# Fitting a nanobody to the helices of a transposase

The target was a transposase from Eubacteriales, or possibly one domain of it. The site was a mostly helical surface, with a hydrophobic stretch bordered by charged side chains.

Target sequence: MSKKRRTWSAQEKSEIVLEILREDQTLAEISKKYEIAQPVLSRWKADFINNMAAAFDKKGENVEKIRKQHEEEKEVL

Starting nanobody: QVQLVESGGGLVQAGGSLRLSCAASGRTSSILAMGWFRQAPGKEREFVAAIIPDIGRTYYADSVKGRFTISRDNAKNTVYLQMNSLKPEDTAVYYCAAAALNSDSDDFAFDLYWGQGTQVTVSS

Predicted complex (target, then binder):
């Protein structure tokens, strides 16, 4: 089959990142499903979290708390 | 493009409970996170709780963990803040916020929208 589209909109990327954050599938399974390299998916996840946190806090304090809480939850798994 | 309407604030005695609601309307499919902030008189706005509605993942400020619960009803585009064991220190205007994806670029850019605020007053 031909490869999936290379140009992903921000909405499509966010949906894929949300699949990653559900932790129902491994990063490798999602990588295979969408034909996207794991380092690219890891980058999208990091960008999503950092940019979301920045939107919540113009002074930086809340951004760090939100980002840290998410990373701690991921490490438990 | 996104409108947020809070409700459920009021006056309650210490130890009591309140449930806040925030209904989103407009371009709600772009909303990726919703949350609650609060501001007491003379203080800076502070984070209380947040949720990613699509997956149900939640985050809390340390000062409210174990007492407050954020939840969602995706069919109604609404998030809730259940506030239990309320203390006078919880007195503030509570603001609902939503982070909406800005689709003008291929990068993750988010616009933040705020509700009007709802007053919560906890008497001793």
């Amino acid at each position: 089959m031909s490869k999936k589209r290379r140009t992903w909109s921000a909405q499509e990327k966010s949906e894929i990142v949300l699949e990653i954050l559900r932790e129902d599938q491994t990063l490798a399974e999602i990588s295979k499903k969408y034909e996207i390299a794991q380092p690219v998916l890891s980058r999208w996840k990091a960008d999503f979290i950092n940019n979301m946190a920045a939107a919540f806090d113009k002074k930086g304090e809340n951004v760090e708390k939100i980002r840290k809480q998410h990373e701690e939850e991921k490490e438990v798994l | 493009q996104v409108q947020l309407v809070e409700s459920g604030g009021g006056l309650v005695q210490a130890g009591g409970s309140l449930r806040l609601s925030c209904a989103a309307s407009g371009r709600t499919s772009s909303i990726l996170a919703m949350g609650w902030f609060r501001q007491a008189p003379g203080k800076e706005r502070e984070f209380v709780a947040a949720i990613i509605p699509d997956i149900g993942r939640t985050y809390y400020a340390d000062s409210v963990k174990g007492r407050f619960t954020i939840s969602r009803d995706n069919a109604k585009n609404t998030v809730y803040l259940q506030m239990n064991s309320l203390k006078p220190e919880d007195t503030a205007v509570y603001y609902c916020a939503a982070a909406a994806l800005n689709s003008d670029s291929d990068d993750f850019a988010f616009d933040l929208y705020w509700g009007q605020g709802t007053q919560v007053t906890v008497s001793s």

Numbering runs sequentially along each chain, without an antibody scheme. At the start, the binder's CDR2 lay against target L18, L21, R22 and E23, while CDR3 reached from target A10 and K13 across to F48 and F56. Every structure here was predicted, and every outcome came from comparing computed interfaces, with nothing measured.

## CDR2 and the aromatic patch

The first candidate, D54Q/I55L/L112F, scored below the starting design. Binder D54 had formed a salt bridge with target R22, I55 had rested on target L18, L21 and R22, and L112 on target A55 and F56. No reliable pose emerged, so the loss of the negative charge was only one possible cause.

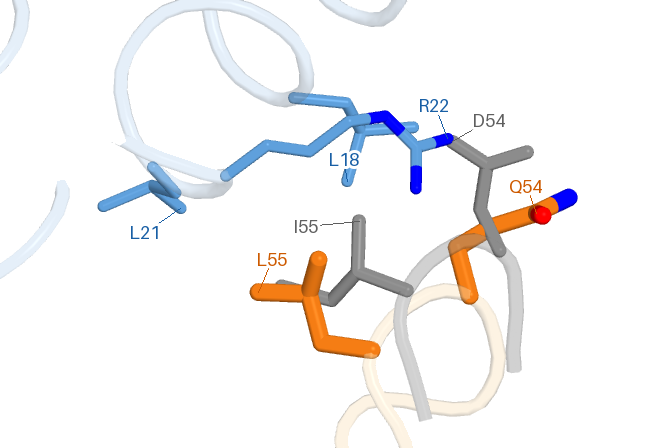
Binder swaps I55L and D54Q, with old side chains in gray, new ones in orange, and target L18, L21 and R22 in blue. Each close-up shows one of several predicted models, with close polar atoms joined by dashes; the discussion ignores those that don't recur across predictions.

S29L/F108M scored about level with the start and was not kept. Binder position 29 had no steady contact either way. Methionine at 108 retained much of the ring's packing, including target V17, W44 and F48, and the backbone hydrogen bond to target N51. A flexible hydrophobic chain could apparently stand in here.

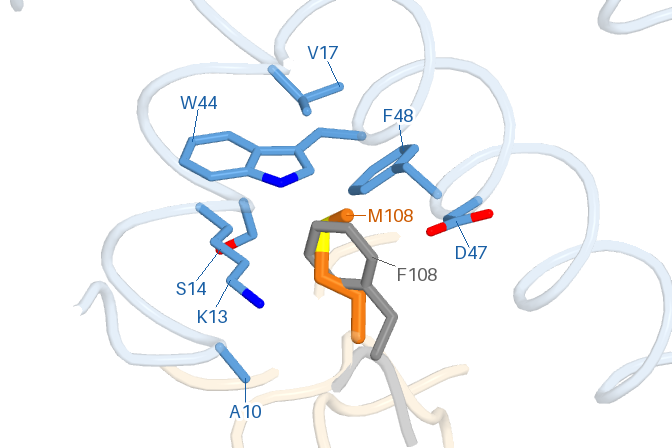
F108M among target A10, K13, S14, V17, W44, D47 and F48.

D54E/S103T scored above the start and became the best design so far. Like the aspartate, binder E54 lay on target L18 and paired with R22, while binder T103 only grazed target Q11. The longer acid may have reached the arginine more comfortably, though the two swaps were never separated.

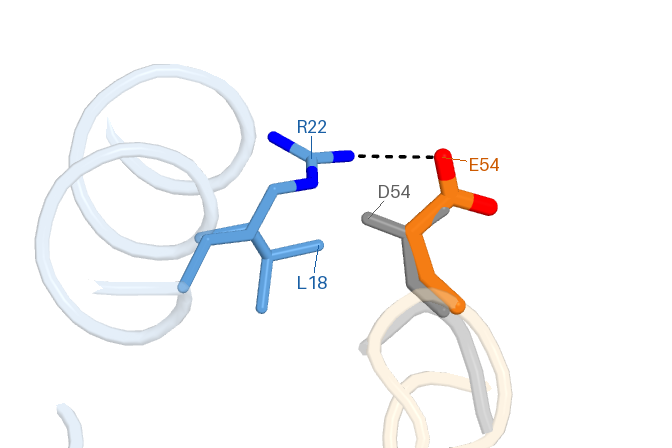
D54E beside target L18 and R22.

Built on that design, I55P/R57K/Y59W scored far below it, with no dependable pose. Binder R57 had bonded to the backbone of target L21 and paired with E23, and binder Y59 had brushed target I66. Proline at 55 might have distorted the loop that carried these contacts near target L18 and R22.

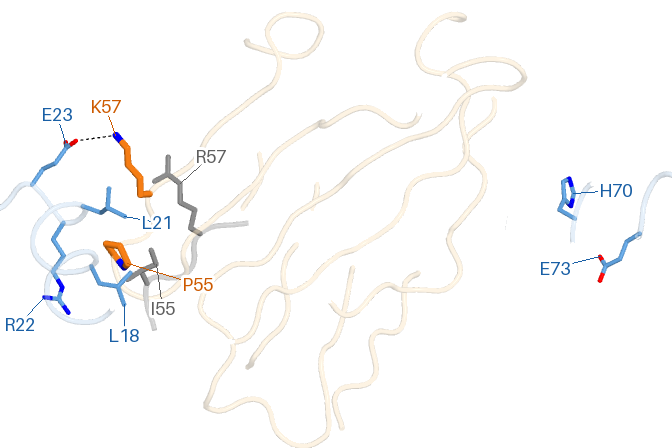
I55P and R57K with target L18, L21, R22, E23, H70 and E73.

## The hydrophobic face under CDR3 and CDR1

With A97L/L101V, the candidate scored far below the best design so far. Binder A97 had sat against target F56, and L101 against target A10. The new complex could not be placed with confidence, but leucine may have been too bulky for a space that alanine had filled.

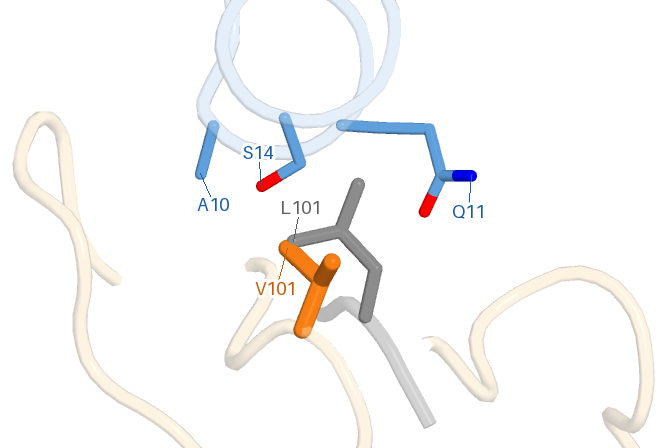
L101V near target A10, Q11 and S14.

Y59L/D107Y/F110W also scored far below, and its pose was uncertain. Of the three binder residues, only F110 had made substantial contact, against target F48, N51 and M52. Crowding by the larger tryptophan was therefore a plausible cause, though an unproven one.

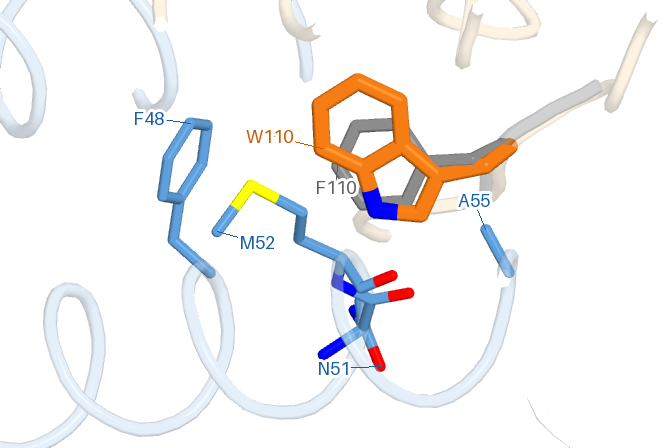
F110W with target F48, N51, M52 and A55.

L32Y/L101V scored below the best design so far. Binder V101 still met target A10, and Y32 kept target F48 while adding S14, L18 and a hydrogen bond to E15. Elsewhere, however, binder I55 lost target L18, R57 lost its salt bridge to target E23, and F108 lost target V17. The tyrosine's local gains may have come at its neighbours' expense.

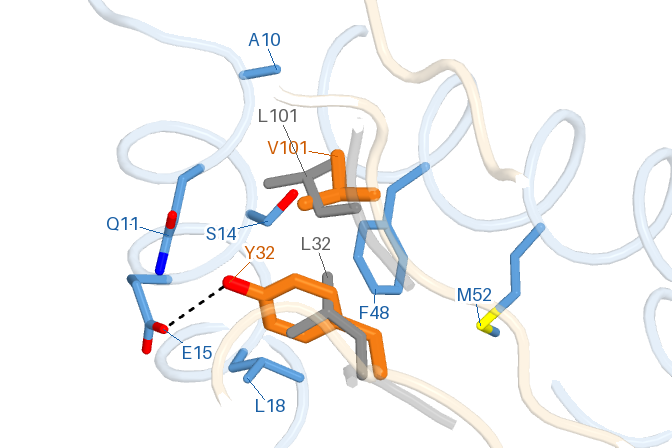
L32Y and L101V with target residues including A10, S14, E15, L18 and F48.

## The polar edges

R57N/D107W scored below the best design so far and gave no trustworthy pose. A short, neutral asparagine could not reproduce the salt bridge from binder R57 to target E23. The tryptophan, meanwhile, added bulk where binder D107 had scarcely reached target A10, and either swap could have mattered.

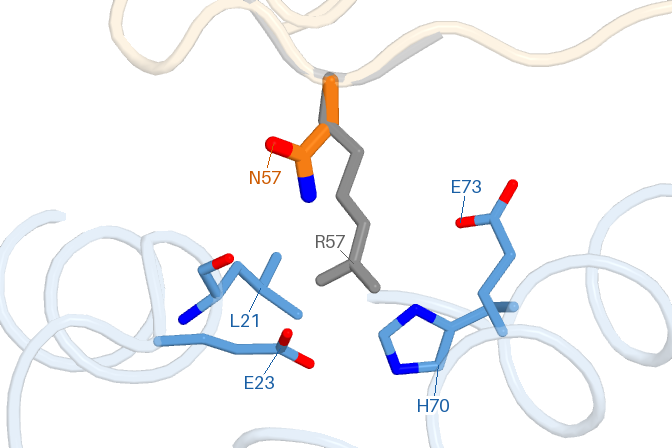
R57N laid onto the earlier design's pose, with target L21, E23, H70 and E73.

The next candidate, Y59I/D106S, scored below as well. Binder position 59 lost its faint touch on target I66. Binder D106 had made a backbone hydrogen bond to target K13, whereas serine merely skimmed target A10. Since serine has the same backbone, the loop had perhaps shifted.

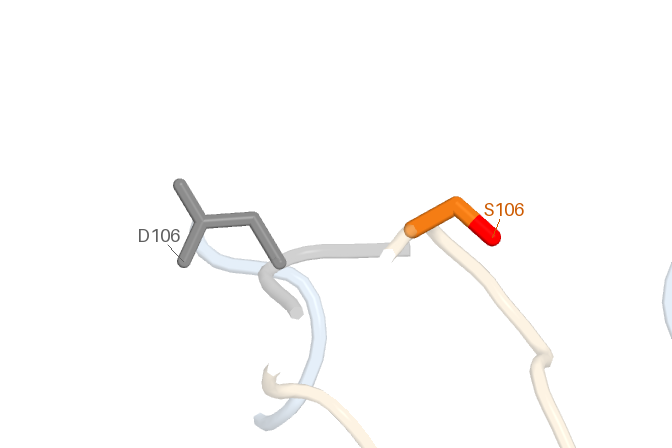
D106S, with the old binder laid onto the new pose and no target residue near enough to draw.

## The CDR3 rings around target F48

I55V/S105F/F110Y scored above the best design so far and took its place. Binder Y110 still lay against target N51 and M52 and now hydrogen-bonded to the backbone of F48. Binder V55 kept target L18 and R22 but left L21, F105 hardly touched the target, and D107 gained a salt bridge to target K13. A hydroxyl satisfying a backbone group was an attractive explanation, but the three swaps shared the credit.

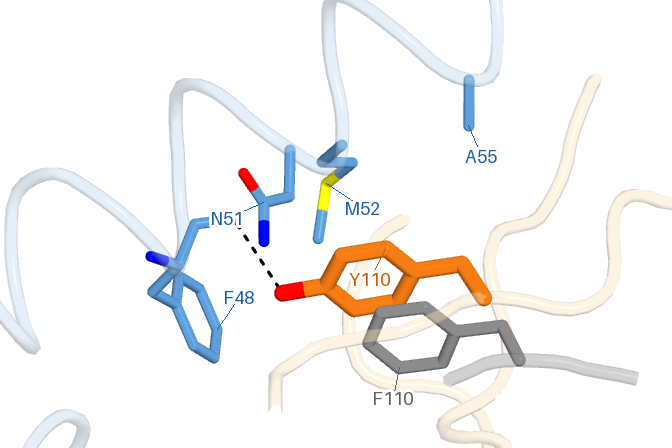
F110Y beside target F48, N51, M52 and A55.

From there, F108Q/Y110F/L112I scored far below, without a convincing pose. Binder F108 had nestled among target K13, S14, V17, W44, D47 and F48, and polar glutamine probably suited that largely nonpolar contact poorly. The candidate also gave up the hydroxyl at 110 and reshaped the side chain facing target A55 and F56.

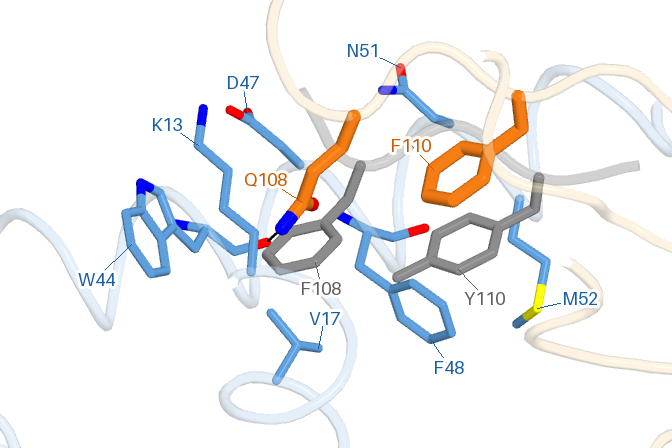
F108Q and Y110F with target K13, V17, W44, D47, F48, N51 and M52.

Y59F/D107F/Y110A likewise scored far below the best design so far. Its placement was unresolved, but alanine removed both the ring against target N51 and M52 and the hydroxyl, while binder F107 had no charge to offer target K13. Binder Y59 had only brushed target L21 and I49.

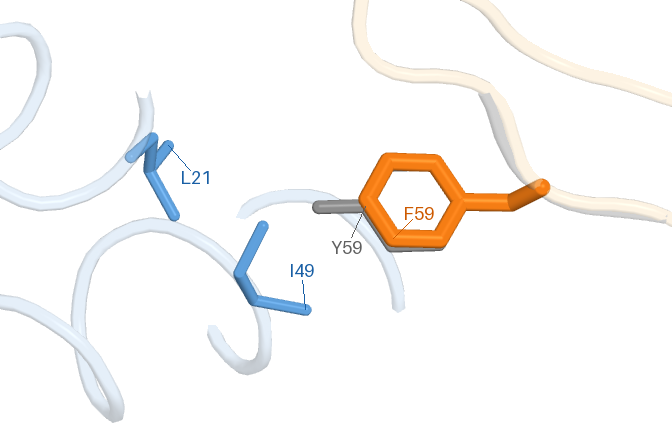
Y59F laid onto the earlier design's pose, near target L21 and I49.

## The charged residues of CDR2 and CDR3

E54D/R57D scored far below the best design so far, again with no settled pose. Aspartate at binder position 54 had paired with target R22 in the starting design, so suspicion fell more on position 57. There an acid replaced the partner of target E23, probably turning attraction into repulsion.

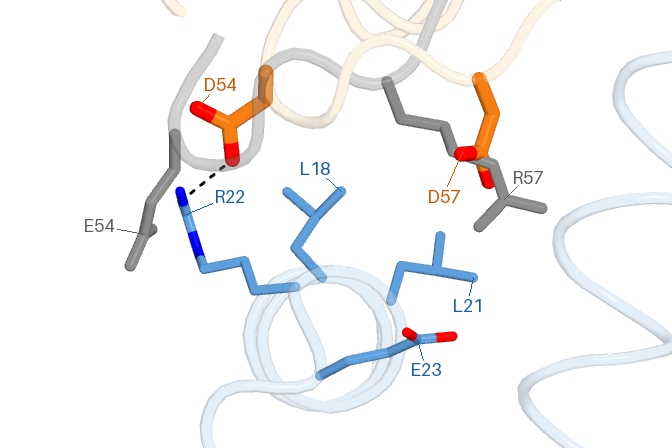
R57D and E54D with target L18, L21, R22 and E23.

R57I/D107E scored about even with the best design so far, which stayed in place. Binder I57 traded the arginine's polar bonds for packing on target L21. Binder E107 lost the salt bridge to target K13 and sat near the like charge of target E73. Neither salt bridge, it seemed, was indispensable.

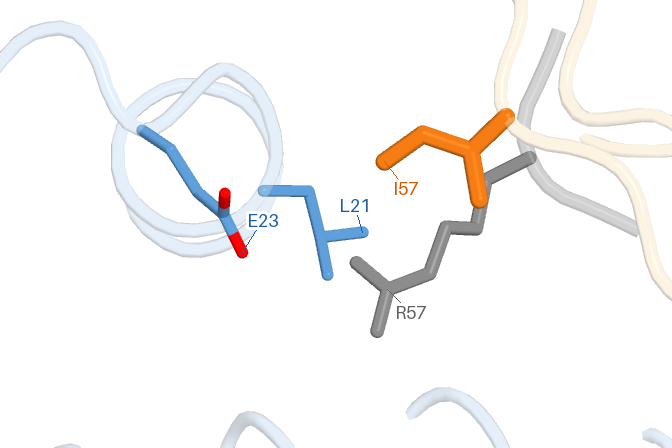
R57I beside target L21 and E23.

D107E/A109V scored above the best design so far, and both swaps were carried forward. Binder E107 gave up the salt bridge for glancing contact with target A10 and K13, position 109 had no steady partner before or after, and binder L101 lost target Q11. The contacts did not explain this gain.

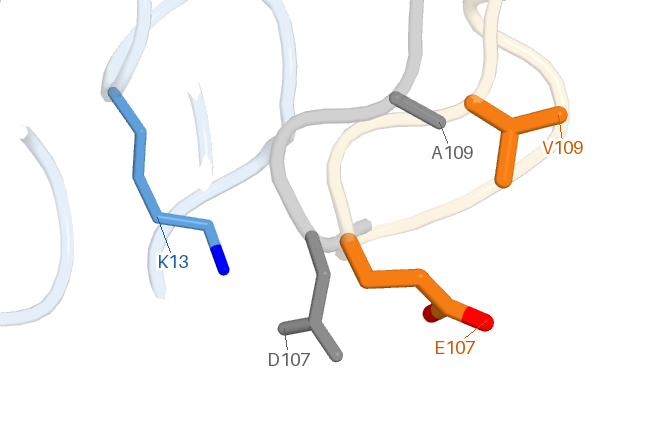
D107E and A109V near target K13.

## Around target F56 and W44

Y59Q/L112F scored far below this new design. Binder position 59 lost a slight touch on target I49. Binder F112 still met target A55 and F56, but binder A97 and W114 both lost F56, and binder A99 lost target M52. The larger ring may have pried this cluster apart.

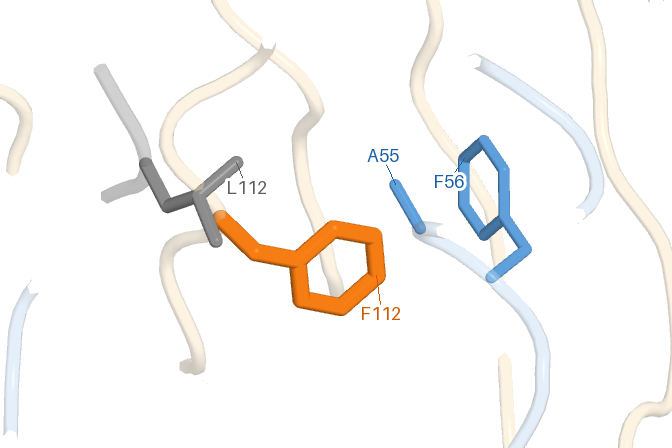
L112F against target A55 and F56.

F108L/L112I scored below the best design so far. Binder I112 kept the same partners, and L101 regained target Q11. Binder L108 held its backbone bond to target N51 and picked up A10, but no longer reached V17 or W44. Methionine had reached both, suggesting that leucine was too short.

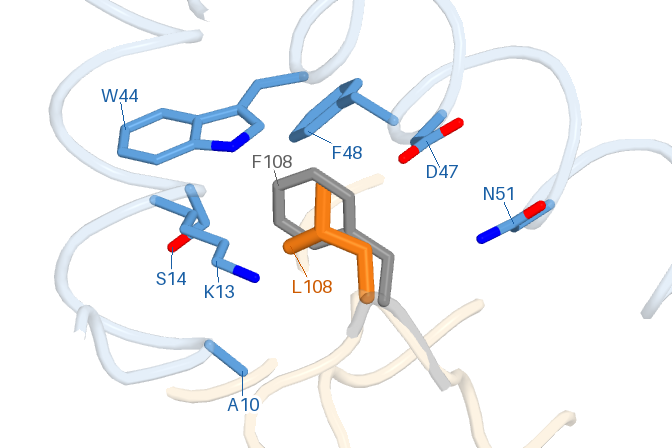
F108L among target A10, K13, S14, W44, D47, F48 and N51.

With L101Y/L112F, the candidate scored far below and had no credible pose. Rings replaced two binder leucines, one on target A10 and the other on target A55 and F56. Crowding was again a reasonable guess.

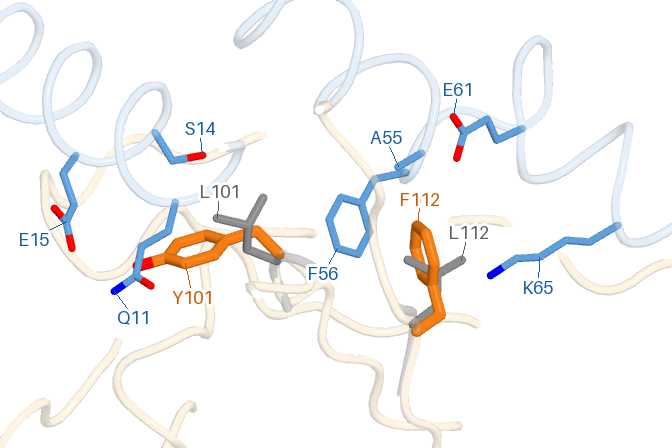
L112F and L101Y with target residues including Q11, S14, E15, A55 and F56.

L32M/Y59F/F108Y scored far below the best design so far, its pose also in doubt. Binder L32 had leaned on target F48, and Y59 had just reached target I49. A hydroxyl at binder position 108 may have lacked room or a partner near target V17 and W44, though the other swaps could have contributed.

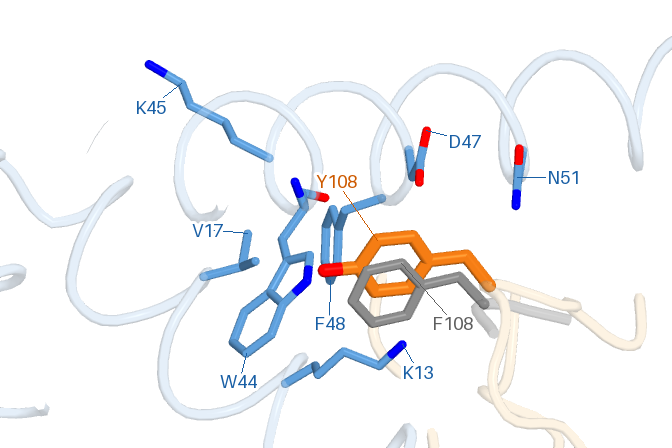
F108Y laid onto the earlier design's pose, with target K13, V17, W44, K45, D47, F48 and N51.

## The whole interface

The overall best design came from the D107E/A109V candidate and carried D54E/I55V/S103T/S105F/D107E/A109V/F110Y. It scored far above the start, and its interface was predicted with moderate confidence.

Final sequence: QVQLVESGGGLVQAGGSLRLSCAASGRTSSILAMGWFRQAPGKEREFVAAIIPEVGRTYYADSVKGRFTISRDNAKNTVYLQMNSLKPEDTAVYYCAAAALNTDFDEFVYDLYWGQGTQVTVSS

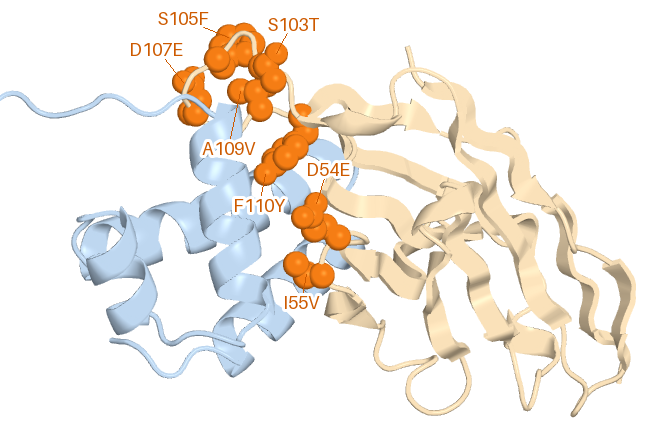
The final complex, with the target in pale blue, the binder in pale orange and side chains that differ from the start as orange spheres.

What did this target want from a binder? Because swaps always came in groups, each preference remained an inference. The predictions favored a hydrophobic anchor at binder position 108 that reached target V17, W44 and F48, with phenylalanine retained and methionine tolerated. Beside it they favored tyrosine at 110, lying on target N51 and M52 and bonding to the backbone of F48. Around target F56, they favored small alanines at binder positions 97 and 99 and leucine at 112, backed by framework F37 and W114.

In CDR2, the favored design offered glutamate at 54 to target R22 and a compact hydrophobic residue at 55 to target L18. Binder position 57 could carry arginine for target E23, or apparently isoleucine for target L21.

The predictions argued against candidates with an acid at binder position 57, proline at 55, added bulk at 32, 97 or 112, a polar group at 108, or tryptophan or alanine at 110. Every candidate that replaced binder Y59 also scored lower, although its light contacts did not show why. Above all, they favored keeping the hydrophobic face closely packed over adding contacts that disturbed it.